Shaping a nanobody against an MSBL1 acetyltransferase domain

A tryptophan set among charged side chains on a beta sheet marks this site on an N-acetyltransferase domain-containing protein from candidate division MSBL1. The site also takes in a helix bearing arginines and greasy side chains, and a loop with neighbouring tyrosines.

Target sequence: MANFDPSYVNEIIEIEEEVFQDPWPGSLLRRIGKRNPKGFKVAISENRILGYAVGRVETKNGTSLGHLMDLAVDMEYRRRGVGSALLKEIGDYFEKKEAEGAWLEMRKGHQKARKFYQQNGYEKFDVKEGYYSDGTNAVIMSKELDI

Starting nanobody: DVQLVESGGGLVQAGGSLRVSCAASGRFDSNGPSGWFRQAPGKEREFVAAIDRLDGDTYYADSVKGRFTISRDSAKNTVYLQMNSLKPEDTAVYYCAASIFYSERFEDLDDDDLYWGQGTQVTVSS

The predicted pose of the binder on its target:
């Protein structure tokens, strides 16, 4: 596991574009990685990027929470524990920053992703109707952190 | 690439109303706030209003409370600022800004943490 480095960015963009139907732009990935590399965890094996997780500790109304903003695993390396390892690494980062909990949003109906987060201690917290520009609802999932 | 495009500026008489819009090109499915800043000639840029995407909470500078209303249309990926009871001191270039990061203090984010529009001129004649 490593923090973001600019040398990783082209492989990260390729994974993002293969994994998501509506990927983040490469310029956004570069900007986030340069601005907050410690919140951009990268799974590396034998000089190859297997996946990454992006998160930031954010404060609202005096409460600090870790926001898991993106998580992707190379399609060839799925179901080998890479996603869970990334989730642990970003969770450890949130705890080190003294976040009280972690949260994420995901498209309603994405059953594989929902099961993955549930297996890693996340629970459904809320639903935001019409959250995405295509009208799809978001499921908000959250997890308490040990700080 | 992400770009913000403002529209709806113009010339209006004091006491009048104007609505400016900010449409995002590219993808902004982040949870961060969006909002408006303005800059009058010879003055520093100042915060006007912000709206939180997730909770829909709205925040206003004291100078515009009760007169301006910020809103969002998620389907159009567009943020609006309805400006009523306009005064000559509201004359400025209005800049749209957006963040992918949540923050209680949208106005305190670094310029590098925000995407910015090019601005739209609002002129209020006396």
């Amino acid at each position: 596991m490593a923090n973001f480095d600019p040398s990783y960015v082209n492989e990260i963009i390729e994974i993002e574009e293969e994994v998501f139907q509506d990927p983040w732009p490469g310029s956004l990935l570069r900007r986030i990685g340069k601005r907050n590399p410690k919140g951009f965890k990268v799974a590396i094996s034998e000089n190859r990027i297997l996946g990454y997780a992006v998160g930031r500790v954010e404060t609202k109304n005096g409460t600090s929470l870790g926001h898991l903003m993106d998580l992707a695993v190379d399609m060839e390396y799925r179901r080998r524990g890479v996603g869970s390892a990334l989730l642990k690494e970003i969770g450890d980062y949130f705890e080190k920053k003294e976040a009280e909990g972690a949260w994420l949003e995901m498209r309603k109906g994405h059953q594989k992703a929902r099961k993955f987060y549930q297996q890693n201690g996340y629970e459904k917290f809320d639903v935001k109707e019409g959250y995405y520009s295509d009208g799809t609802n978001a499921v908000i999932m959250s997890k308490e952190l040990d700080i | 690439d992400v770009q913000l495009v403002e529209s709806g500026g113009g010339l209006v008489q004091a006491g009048g109303s104007l609505r400016v819009s900010c449409a995002a090109s590219g993808r902004f499915d982040s949870n961060g706030p969006s909002g408006w800043f303005r800059q009058a000639p010879g003055k520093e840029r100042e915060f006007v209003a912000a709206i939180d995407r997730l909770d829909g909470d709205t925040y206003y500078a004291d100078s515009v409370k009760g007169r301006f209303t910020i809103s969002r249309d998620s389907a159009k990926n567009t943020v609006y600022l309805q400006m009523n009871s306009l005064k000559p001191e509201d004359t400025a270039v209005y800049y749209c800004a957006a963040s992918i990061f949540y923050s209680e203090r949208f106005e305190d984010l670094d310029d590098d943490d925000l995407y910015w529009g090019q601005g739209t001129q609002v002129t209020v004649s006396s």

Every structure and change in binding here comes from computation, not experiment. Numbering is sequential along each chain, with no antibody scheme, and residues belong to the nanobody unless assigned to the target.

What does S30D, in CDR1, do to the starting design?

Result: The design is inferior by the score. S30 only grazes target Y131, and the variant cannot be placed reliably, so contacts do not explain the loss. The start remains the running best.

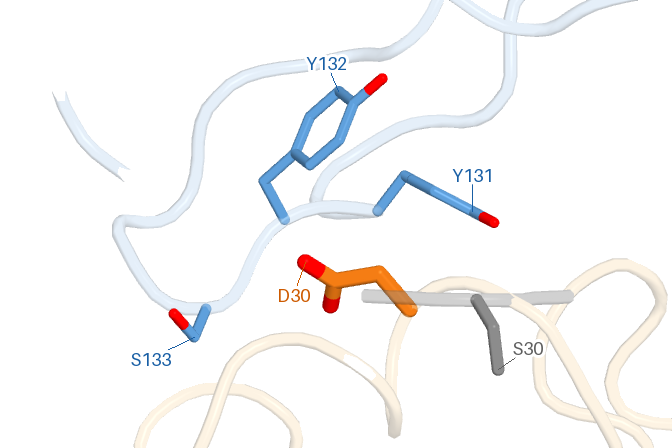
S30D near target Y131, Y132 and S133, with the old side chain gray, the new one orange and target residues blue. Throughout, dashed lines are the polar contacts of just the one model drawn; the discussion ignores those that don't recur across predictions.

How does D112E/D113Y fare in CDR3?

Result: It is predicted to bind far more weakly. Both aspartates form salt bridges with target R35, and the D112 backbone hydrogen-bonds to target R31. The variant has no dependable pose, but tyrosine removes a charge and glutamate shifts another, which may spoil the pairing with this basic helix.

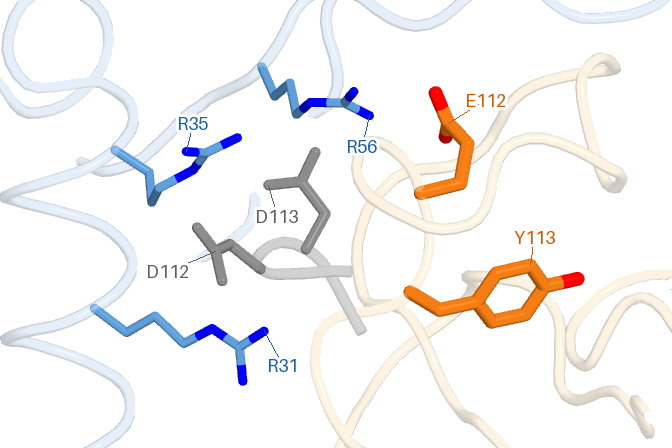
D112E/D113Y, overlaid on the earlier pose, with target R31, R35 and R56.

What follows from R53Y/I100E/Y102P/D110A, across CDR2 and CDR3?

Result: This design is far inferior by the score, and its placement is uncertain. Beforehand, R53 contacts target Y131, I100 nestles against target L28, I32 and M69, the Y102 backbone hydrogen-bonds to target R56 and E58, and D110 pairs with target R35. A charge in a greasy patch and proline's missing amide hydrogen are both plausible costs, though neither is isolated.

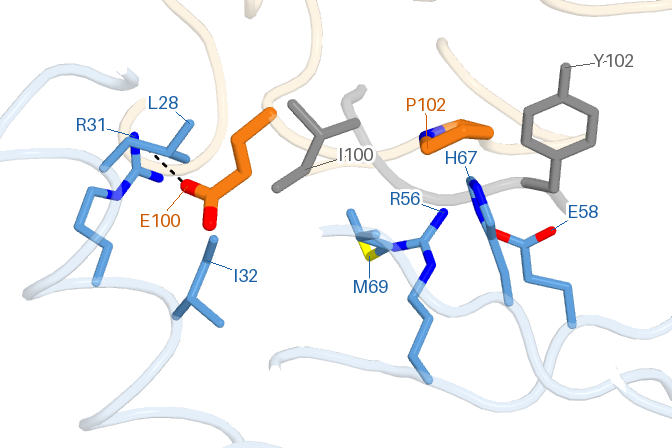
I100E and Y102P among target L28, I32, R56, E58 and M69.

And N31T/Y102K/D113E/L114E, across CDR1 and CDR3?

Result: Predicted binding is much weaker, with no trustworthy pose. The substitutions disturb N31, hydrogen-bonded to target H67 and E105, and Y102, lying against target E58 and W103. They also alter D113 and L114, which engage target R35 and R31 respectively. Blame cannot be divided among them.

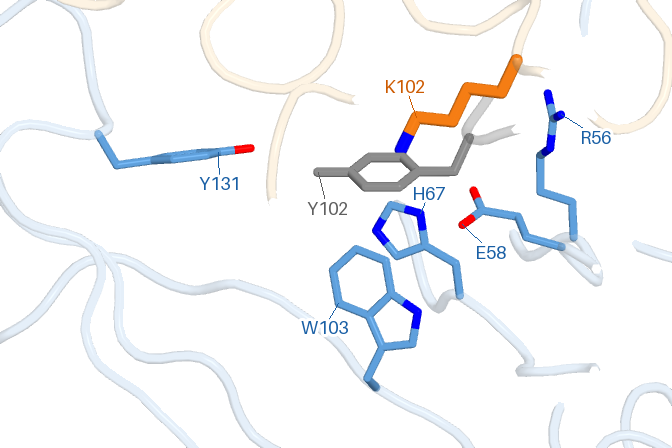
Y102K with target R56, E58, H67 and W103.

What happens with Y115A alone, at the end of CDR3?

Result: The nanobody is predicted to bind far more weakly. Y115 rests against target L28 and R31, and the alanine variant finds no convincing placement. The broad ring probably covers this helix in a way a methyl group cannot.

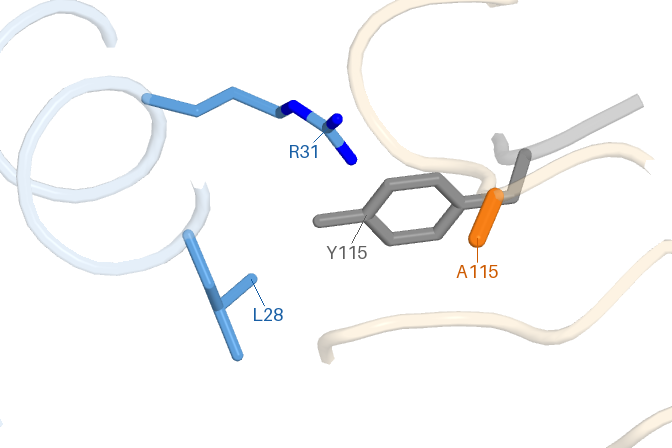
Y115A beside target L28 and R31.

How does D29P, in CDR1, compare?

Result: It is superior by the score and becomes the running best. D29 touches target Y132 but sits near the like charge of target D22, whereas proline settles against target W24, L28 and M69. Trading repulsion for nonpolar contact probably helps. S30 also gains hydrogen bonds to target E105 and Y131, while R27 loses its salt bridge to target D22 and R53 lets go of target Y131.

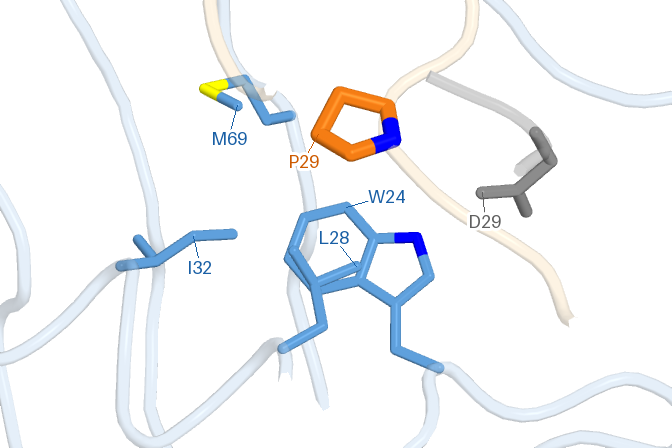
D29P with target W24, L28, I32 and M69.

What does a proline do in CDR3, as D112P?

Result: The design is far inferior by the score. Like D112 in the running best, proline leans on target R35, and it adds a backbone hydrogen bond to target R31. However, F101 leaves target R35 and Y102 loses its backbone bond to target R56, suggesting a cost elsewhere in the loop in this background.

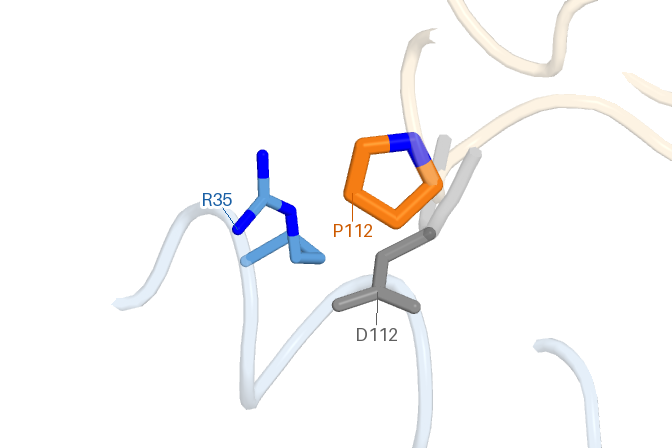
D112P beside target R35.

Where does R27H/P29G/N31R/D52G, in CDR1 and CDR2, lead?

Result: To much weaker predicted binding and an unresolved pose. In the running best, R27 contacts target D22 and W24, P29 fills its nonpolar patch, N31 hydrogen-bonds to target E58 and H67, and D52 pairs with target K60. Glycines may loosen the loops and arginine may crowd position 31, but these effects cannot be separated.

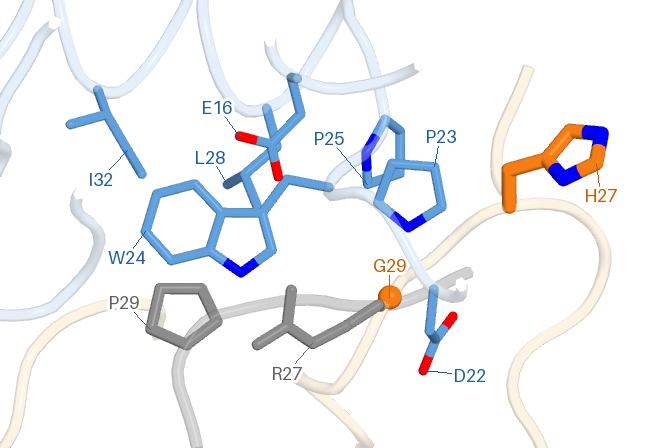
R27H and P29G, overlaid on the earlier pose, near target D22, W24 and L28.

What about S30D/S34T/D52I/L114Y, spanning all three CDRs?

Result: This design is predicted to bind far more tightly and becomes the running best. D30 keeps a hydrogen bond to target Y131 but sits near the like charge of target E105. T34 makes no lasting contact, I52 gives up the salt bridge to target K60, and Y114 retains the backbone bond to target R31. Elsewhere, I100 gains contact with target R35. These contacts do not readily explain the gain, especially as S30D alone is inferior in the starting design.

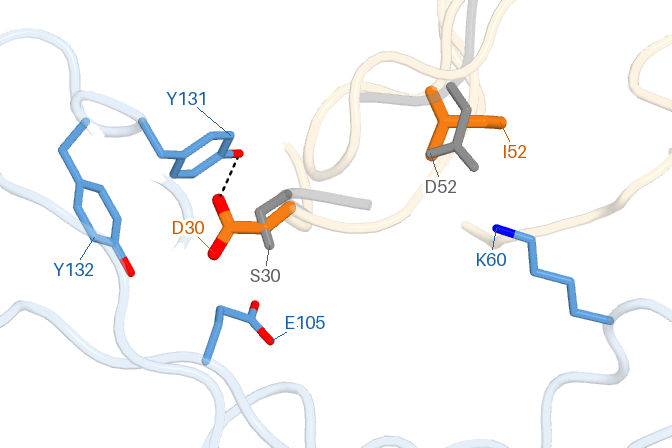
S30D and D52I with target K60, E105, Y131 and Y132.

What does an added hydroxyl, F101Y, do in CDR3?

Result: It makes the design far inferior by the score. Phenylalanine lies against target R35, N36 and R56, while tyrosine touches target R56 and M69, and neighbouring I100 also loses target R35. The hydroxyl may be hard to accommodate, pushing the ring off the helix.

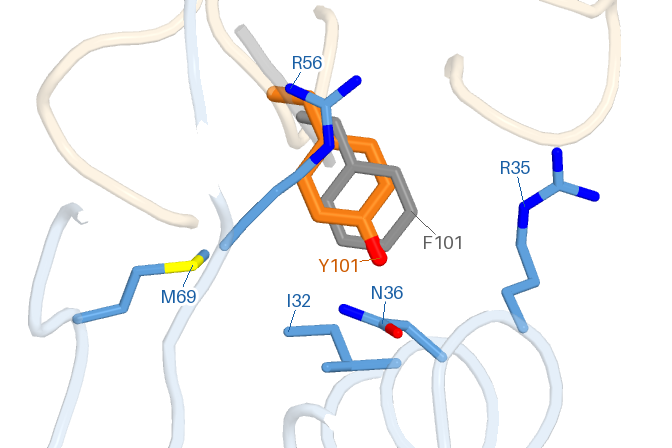
F101Y among target I32, R35, N36, R56 and M69.

How does L54R fare in CDR2?

Result: Binding is predicted to be far weaker. Leucine fits against target W103, K128 and Y131. Arginine keeps only target W103 of these and forms a salt bridge with target E58, while N31 loses its own contact with the tryptophan. The new charge pair apparently cannot replace a compact hydrophobic fit.

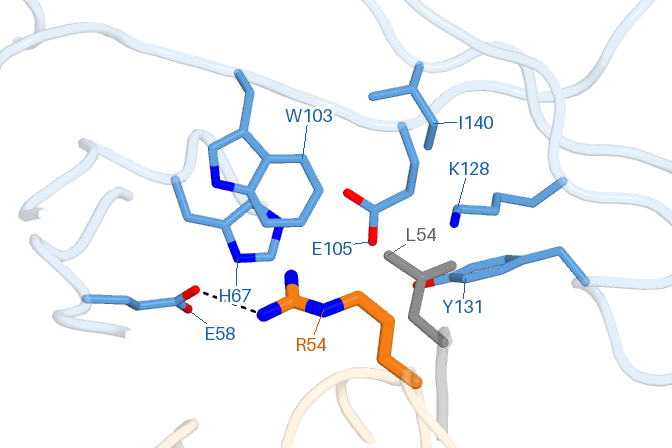
L54R with target E58, W103, K128 and Y131.

What comes of the CDR3 pair L109S/D112P?

Result: It is superior by the score and is carried forward as the running best. Position 109 has no persistent target contact before or after. P112 again touches target R35 and bonds through its backbone to target R31, while V2 and F28 replace P29 and I100 against target L28. Serine may help the loop accommodate proline, but the background has also changed since D112P was tried alone.

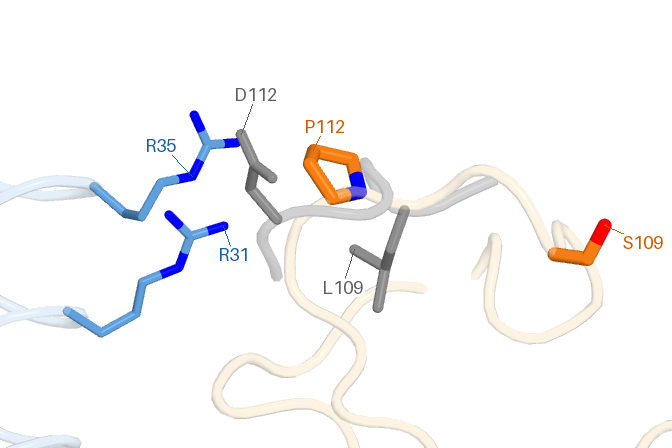
L109S/D112P with target R31 and R35.

What is the effect of R53Y/D57N in CDR2?

Result: The variant is predicted to bind much more weakly. Where R53 merely brushes target Y131, tyrosine rests on it and hydrogen-bonds to the backbone of target G130. But N57 forfeits the salt bridge to target K60, and D30 loses its hydrogen bond to target Y131. Either loss could outweigh the gains.

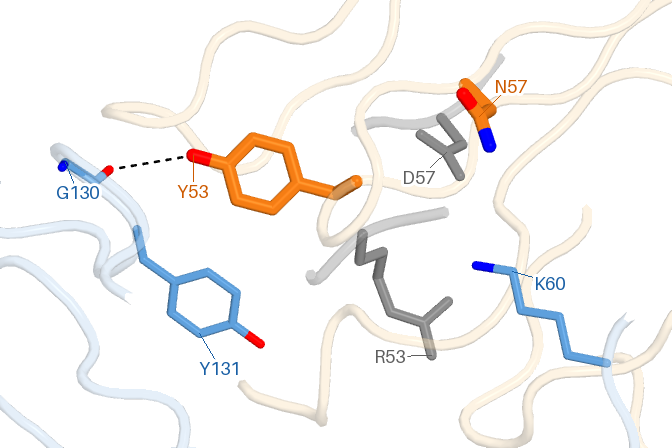
R53Y/D57N near target K60, G130 and Y131.

How about Y59R/E104I, in CDR2 and CDR3?

Result: By the score it is far inferior, and no reliable pose emerges. Y59 skims target K60, while E104 lies along that lysine and hydrogen-bonds to the backbone of target N61. An isoleucine side chain cannot make that bond, and a more positive surface may suit the lysine poorly.

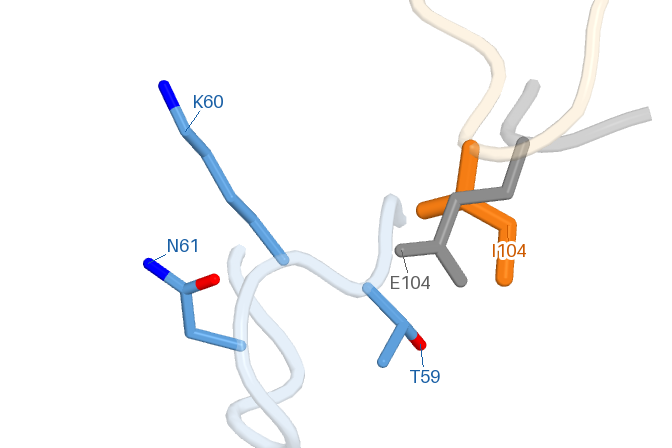
E104I beside target T59, K60 and N61.

What does D30Q/Y59H bring to CDR1 and CDR2?

Result: Far weaker predicted binding. Q30 still touches target Y131 but loses the hydrogen bond to it and the contact with target E105. H59 makes no stable contact, and framework S74 loses its bond to the backbone of target Y131. A looser hold on that loop may be responsible.

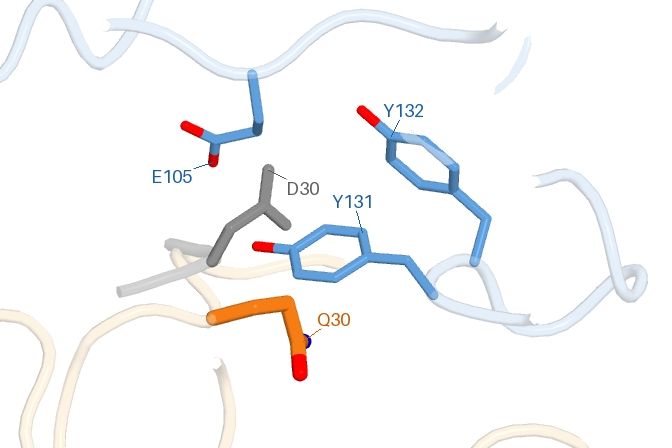
D30Q with target E105, Y131 and Y132.

How does R27K/R53Q, also in CDR1 and CDR2, compare?

Result: It is far inferior by the score. K27 preserves the bond to the backbone of target D22 and adds contact with target W24, while Q53 bonds to the backbone of target Y131. These local contacts do not explain the drop, though V2 and F28 both lose target L28.

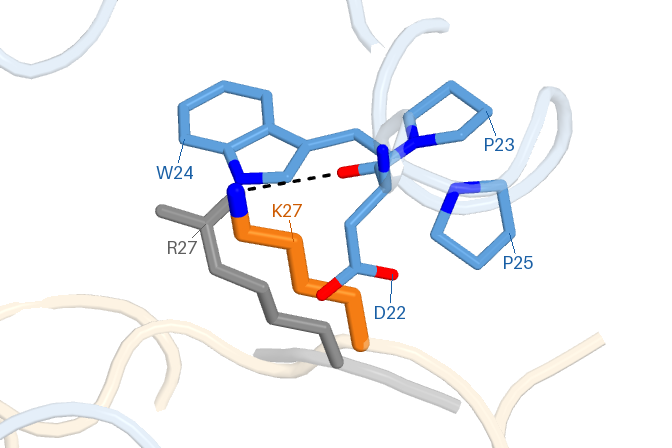
R27K near target D22, P23, W24 and P25.

The best design overall carries D29P/S30D/S34T/D52I/L109S/D112P/L114Y and is predicted to bind far more tightly than the start.

Final nanobody: DVQLVESGGGLVQAGGSLRVSCAASGRFPDNGPTGWFRQAPGKEREFVAAIIRLDGDTYYADSVKGRFTISRDSAKNTVYLQMNSLKPEDTAVYYCAASIFYSERFEDSDDPDYYWGQGTQVTVSS

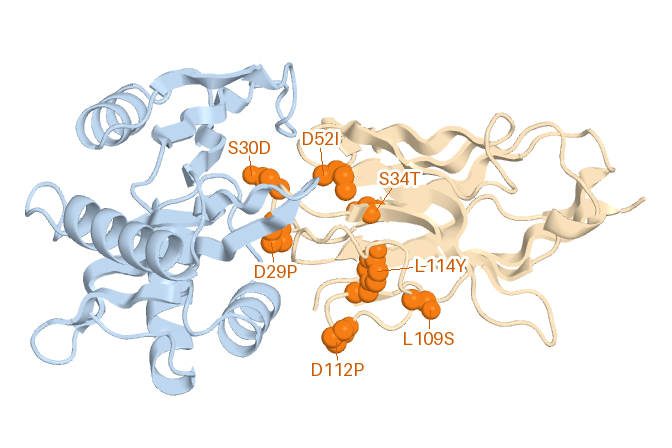
The final complex, with the target pale blue, the nanobody pale orange and side chains that differ from the start as orange spheres.

The predictions favor nonpolar side chains at the heart of this interface: proline at 29 against target W24 and M69, leucine at 54 against target W103, and I100, F101 and Y115 along the target helix. Around them, the favored design keeps acids facing basic residues, with D55, D57 and E104 by target K60 and D113 by target R35. Hydrogen bonds join D30 to target Y131, N31 to target E58 and the Y102 backbone to target R56.

They disfavor an acid at 29, arginine at 54, a hydroxyl on the ring at 101 and loss of the ring at 115. Removing the acids at 57, 104 or 113 also looks risky, though it is tested only alongside other changes. S30D and D112P are favored only in combination, so judge each substitution in the background that will carry it.